Biochemist: The target is a phosphohydrolase from Cyanophyceae, possibly a single domain of the full protein, and the binder is a 112-residue nanobody. Residues are numbered sequentially along each chain.
Target sequence: MFETVEDAIALLESLSAPAQLVQHHRLVAEAALELVKQLHHLFPEFAFNRQLVLVGAALHDVGKIQHKNEISGSGNHHERDGEKLLLSLDLLPEIARFCRTHAQWHSIDATTEDWLVALADTLWKGCRKQELEAKIIDAIAKQTGKDFWDVFIAADSLFEAIADCGQERLSRSLL
Starting nanobody: EVQLVESGGGLVQAGGSLRLSCVASGITVETAMLAWYRQPPGNERDWVATIINQGAAYADSVKGRFTVSRDNAKNTLYLQMNSLEPEDTATYYCWDIRRKIWGQGTLVTVSS
What does the site look like?

Structural biologist: First, a caution: every structure and every binding effect here comes from a prediction model, not from a laboratory test. The modelled site is mostly helical. Target leucines L11, L15, L85 and L89 give it a greasy surface, with A10, S14 and S88 among them. Target D7, E13 and D90 add negative charge, R26 is positive, and M1 and F2 sit in a loop at the edge. In the starting nanobody, CDR1 M33 touches F2. CDR2 lies along L11, S88, L89 and D90, while CDR3 places I97 on A10 and S14, R98 by D7 and K100 by E13. Framework residues Y37 and W47 hydrogen-bond to the target's backbone at E13 and S14.

Biochemist: Take A57V first. A57 is in CDR2, and its small side chain rests on target L89. What does valine do?

Structural biologist: Predicted binding is stronger, so V57 joins the parent sequence. Valine still touches L89 and now reaches L85 and S88 as well. The likely reason is size: a larger hydrophobic side chain covers more of this leucine-rich patch.

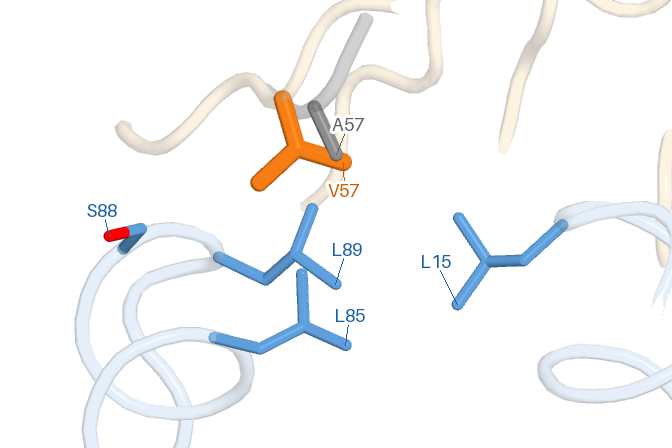
Close-up of A57V, with the old side chain in gray, the new one in orange and target residues L15, L85, S88 and L89 in blue. Each close-up shows one of several predicted models, with close polar atoms joined by dashes; a bond that most other predictions lack is treated as absent in the text.

Biochemist: Next is a pair, T50S/I97M. T50 in CDR2 touches L89, and I97 in CDR3 sits against A10 and S14.

Structural biologist: This candidate ranks far worse in the predictions, and the parent sequence stays as it is. The model finds no placement it trusts, so there are no new contacts to read. Serine is smaller than threonine, and methionine is more flexible than isoleucine, but the two mutations came together and the blame can't be divided.

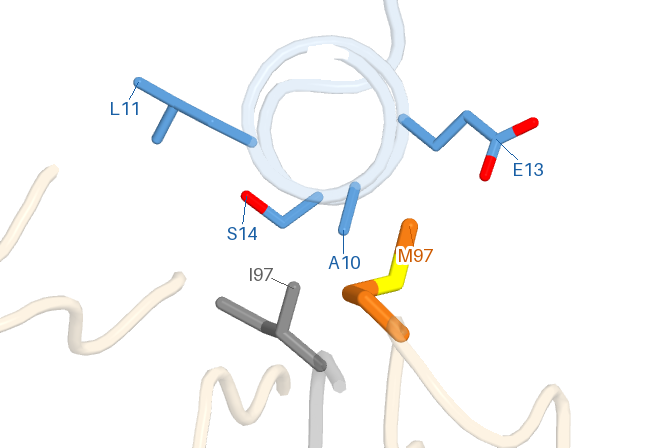
Close-up of I97M, with target residues A10, L11, E13 and S14.

Biochemist: What about G55D? G55 is in CDR2 and has only slight contact with S88, L89 and D90.

Structural biologist: It is predicted to bind far more weakly, and the parent sequence is kept. The complex is no longer modelled with confidence. Glycine has no side chain, so aspartate adds both bulk and negative charge close to the target's own D90. Either could plausibly hurt.

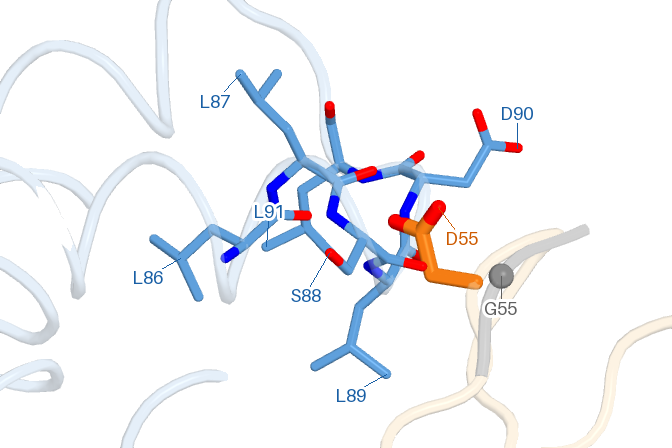
Close-up of G55D, laid onto the earlier design's pose, with target residues L86, L87, S88, L89, D90 and L91.

Biochemist: Then G55N separates those two ideas, since asparagine is about the same size but uncharged.

Structural biologist: It, too, is computed to be strongly unfavorable, and G55 remains. Again the model gives no dependable pose. Charge repulsion therefore can't be the whole story; the added side chain itself is the likelier problem.

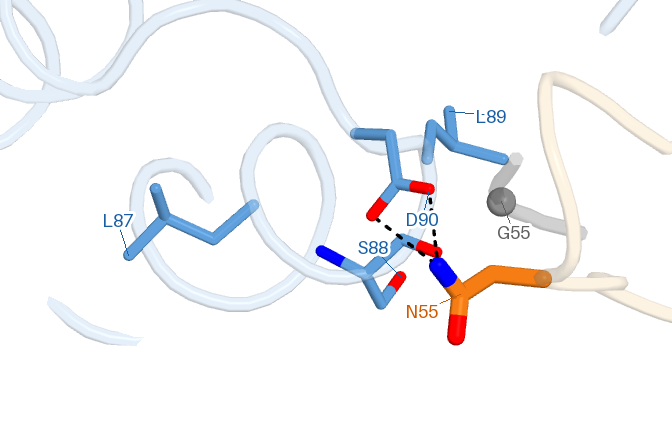
Close-up of G55N, with target residues L87, S88, L89 and D90.

Biochemist: Consider G55S/V57L. Serine is a smaller addition at 55, and leucine enlarges the side chain that now touches L85, S88 and L89.

Structural biologist: The pair is expected to be a much weaker binder, so neither mutation is carried forward. No reliable pose comes out. Serine's bulk at 55 would fit the earlier pattern, but this candidate alone can't say which mutation is responsible.

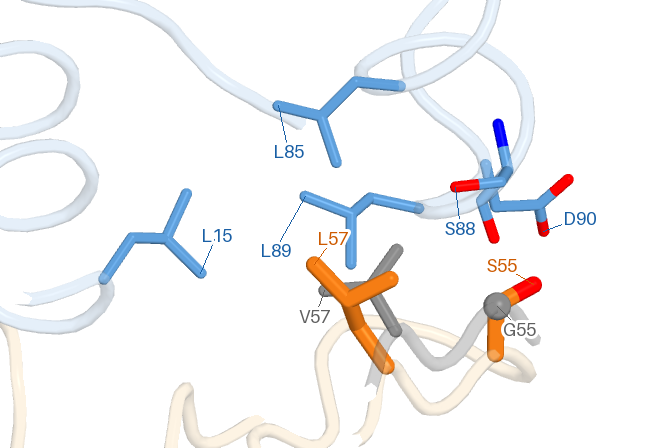
Close-up of V57L and G55S, with target residues L15, L85, S88, L89 and D90.

Biochemist: So test V57L by itself, with G55 intact.

Structural biologist: On its own, V57L ranks better in the predictions, and L57 enters the parent sequence. Leucine stays on L85 and L89 but gives up S88. Nearby, Y37 now also packs against S14, while W47 loses its hydrogen bond to the S14 backbone. More hydrophobic surface facing leucines is a reasonable explanation. The comparison also points to G55S as the damaging part of the previous pair.

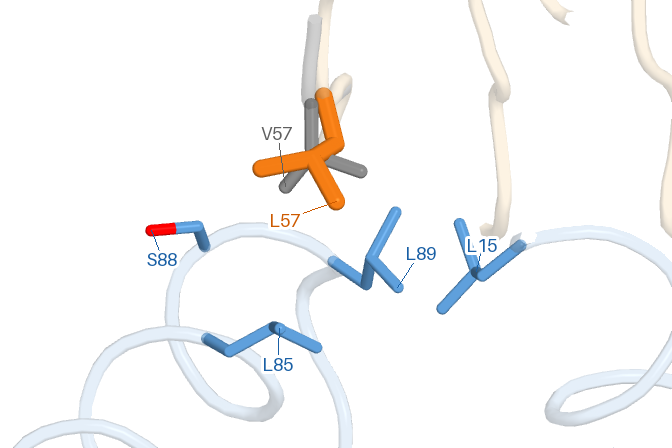
Close-up of V57L, with target residues L15, L85, S88 and L89.

Biochemist: Now R98V in CDR3. R98 forms a salt bridge with target D7, and its side chain hydrogen-bonds to the backbone of M1.

Structural biologist: Predicted binding is far weaker, and R98 stays. The model loses confidence in the complex. Valine carries no charge and can't hydrogen-bond through its side chain, so it can replace neither interaction; that probably explains the drop.

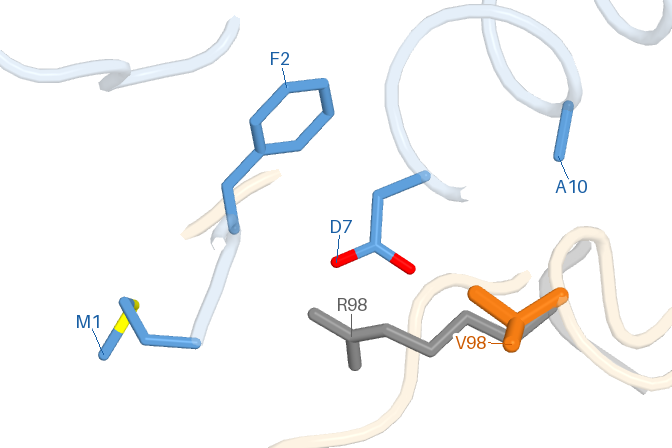
Close-up of R98V, laid onto the earlier design's pose, with target residues M1, F2, D7 and A10.

Biochemist: Next, T50L/Q54N, both in CDR2. T50 touches L89, and Q54 hydrogen-bonds to D90 through its own backbone.

Structural biologist: This candidate is computed to be favorable, and both mutations are adopted. L50 now packs on L15 instead of L89, a sensible match of greasy surfaces. N54 keeps the backbone hydrogen bond to D90. Elsewhere, D46 gains a hydrogen bond to S16, W47 one to the L15 backbone, and W95 one to S14. Because the mutations arrived together, the gain belongs to the pair.

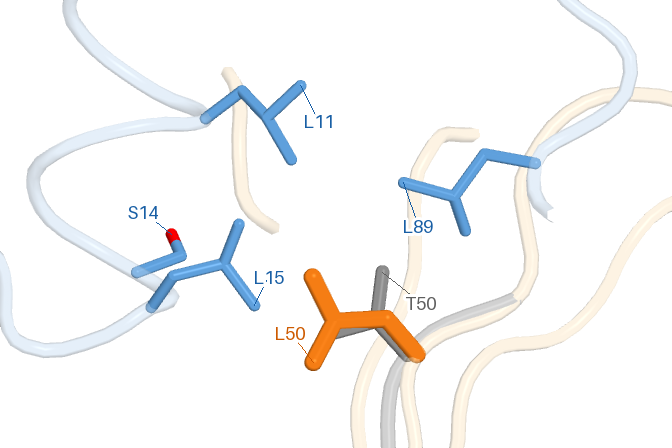
Close-up of T50L, with target residues L11, S14, L15 and L89.

Biochemist: And M33W/L57I? M33 in CDR1 sits on F2, and L57 covers L85 and L89.

Structural biologist: The pair is predicted to bind more tightly, so W33 and I57 are both kept. W33 touches D7 as well as F2, and I57 reaches S88 again alongside the two leucines. There is a cost: R98 loses its salt bridge with D7 and its hydrogen bond to the M1 backbone. The wider hydrophobic contact may outweigh that, though the separate contributions are unknown.

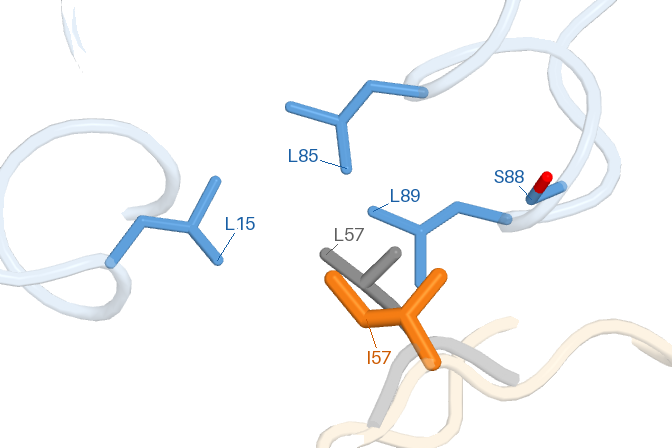
Close-up of L57I, with target residues L15, L85, S88 and L89.

Biochemist: What of L50W/K100N? L50 packs on L15, while K100 in CDR3 has a salt bridge with E13 but also sits near the like-charged R26.

Structural biologist: It ranks far worse in the predictions, and the parent sequence is unchanged. The nanobody is modelled in a different pose, where W50 touches L15, I65, Q66 and L85, and N100 packs on S16. Tryptophan is much bulkier than leucine, and asparagine can't form a salt bridge with E13. Either change might contribute, and the data don't separate them.

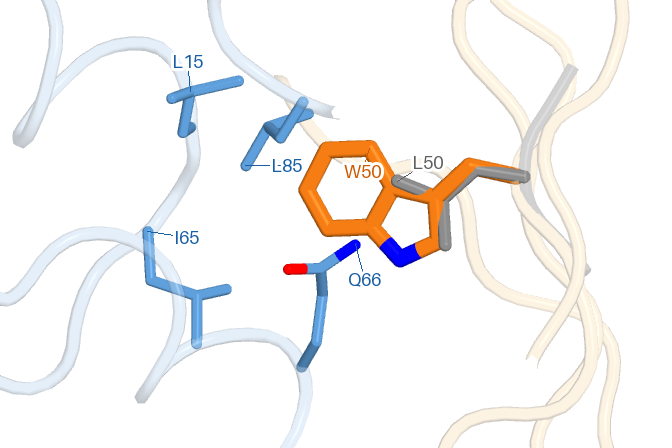
Close-up of L50W, with the old binder laid onto the new pose and target residues L15, I65, Q66 and L85.

Biochemist: Try I52Y. I52 is in CDR2 and now packs on L89, having faced L11 in the starting model.

Structural biologist: Tyrosine here is expected to make a much weaker binder, so I52 remains. No pose can be trusted. Tyrosine is larger than isoleucine and carries a polar hydroxyl, which probably suits this greasy spot poorly.

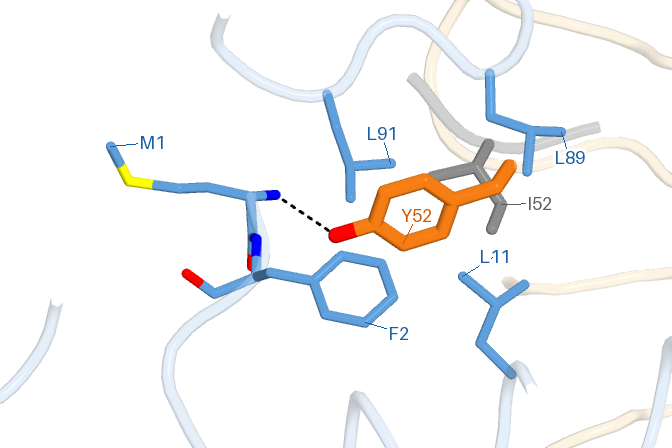
Close-up of I52Y, with target residues M1, F2, L11, L89 and L91.

Biochemist: Then G55A/I97H, which puts the smallest possible side chain at 55 and a polar ring at 97, where isoleucine meets A10 and S14.

Structural biologist: Predicted binding is far weaker, and neither mutation is retained. The model again fails to commit to a pose. Histidine is more polar than the isoleucine it replaces, and even alanine adds a side chain at 55. Both are plausible culprits, but the pair doesn't isolate either.

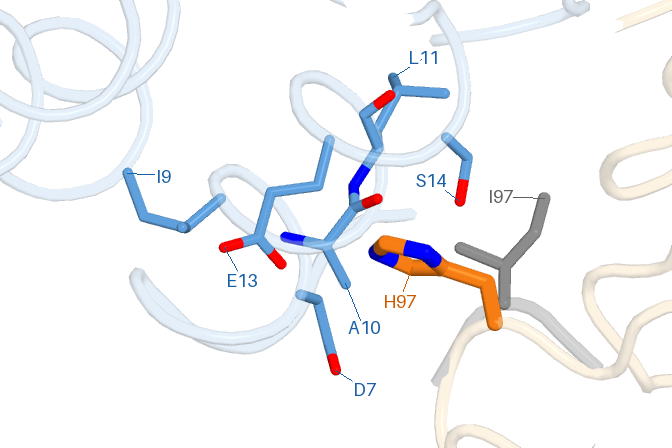
Close-up of I97H, laid onto the earlier design's pose, with target residues D7, I9, A10, L11, E13 and S14.

Biochemist: How about N53I? The side chain of N53 in CDR2 hydrogen-bonds to the backbone of D90 and packs against that residue.

Structural biologist: It is computed to be strongly unfavorable, and N53 stays. The predicted complex loses its confident placement. Isoleucine's hydrocarbon side chain can't make that hydrogen bond, the likeliest reason for the loss.

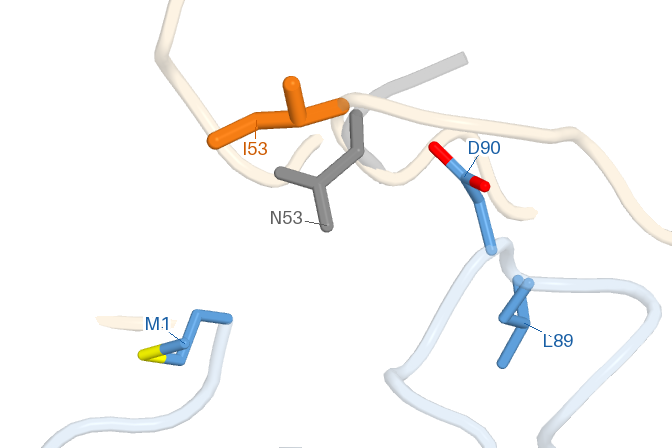
Close-up of N53I, laid onto the earlier design's pose, with target residues M1, L89 and D90.

Biochemist: One residue along is N54S. N54 also hydrogen-bonds to D90, but through its backbone.

Structural biologist: Predicted binding is essentially unchanged, so the parent sequence keeps N54. S54 makes the same backbone hydrogen bond. That fits, since the swap alters only a side chain that isn't making the contact.

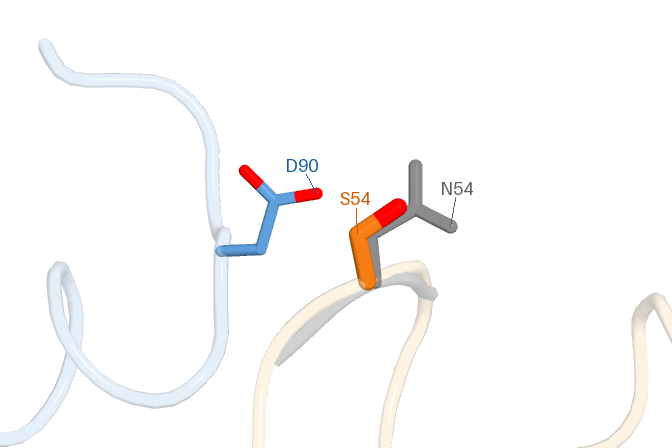
Close-up of N54S, with target residue D90.

Biochemist: And I97V, a change that merely trims the side chain resting on A10 and S14?

Structural biologist: Even so, it ranks far worse in the predictions, and I97 is kept. V97 still touches A10 and S14. L50 gains contact with L89 and I57 with L15, while R98 no longer packs on D7. Valine is slightly smaller, but these contacts don't really explain so large a drop.

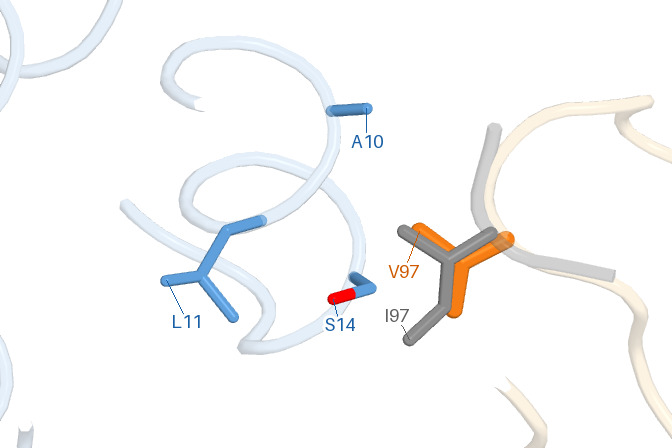
Close-up of I97V, with target residues A10, L11 and S14.

Biochemist: Which sequence stands as the overall best?

Structural biologist: The one carrying M33W, T50L, Q54N and A57I relative to the start. It is predicted to bind far more tightly than the starting nanobody, with a confidently modelled interface.
Best design: EVQLVESGGGLVQAGGSLRLSCVASGITVETAWLAWYRQPPGNERDWVALIINNGAIYADSVKGRFTVSRDNAKNTLYLQMNSLEPEDTATYYCWDIRRKIWGQGTLVTVSS

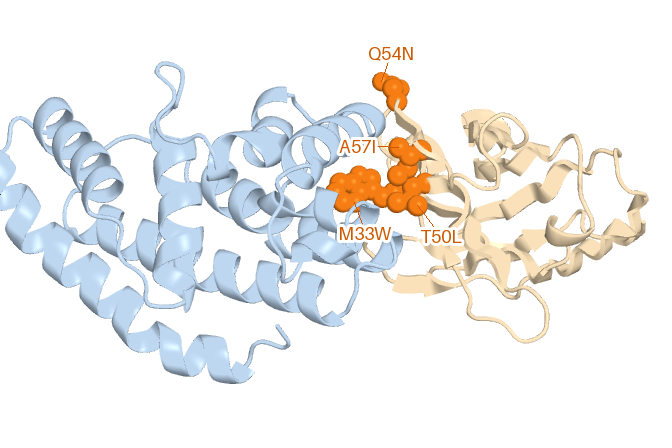
The whole final complex, with the target in pale blue, the binder in pale orange and the side chains that differ from the start as orange spheres.

Biochemist: So what does this target want from a binder?

Structural biologist: The predictions favor a greasy CDR2 set against the target's leucines. Position 57 wants a branched aliphatic side chain over L85 and L89: valine improved on alanine, and leucine on valine, while isoleucine came in alongside M33W. Position 52 favors isoleucine over tyrosine. Leucine at 50 looks good facing L15, though it was tested only with Q54N, and tryptophan there failed only alongside K100N.

Around D90, keep N53 for its side-chain hydrogen bond. Position 54 is more forgiving, because its backbone makes the contact. Leave G55 bare: aspartate and asparagine each failed alone, and serine and alanine failed in pairs.

In CDR3, the predictions favor isoleucine at 97 against A10 and S14. Even valine fared badly alone, for reasons the contacts leave open. Arginine at 98 is preferred to valine near D7, and K100 is worth keeping opposite E13, though its replacement was never tested alone. In CDR1, a broad aromatic at 33 suits F2, with the caveat that W33 arrived together with I57. Above all, avoid extra bulk at 55 and the loss of polar or charged partners at 53 and 98.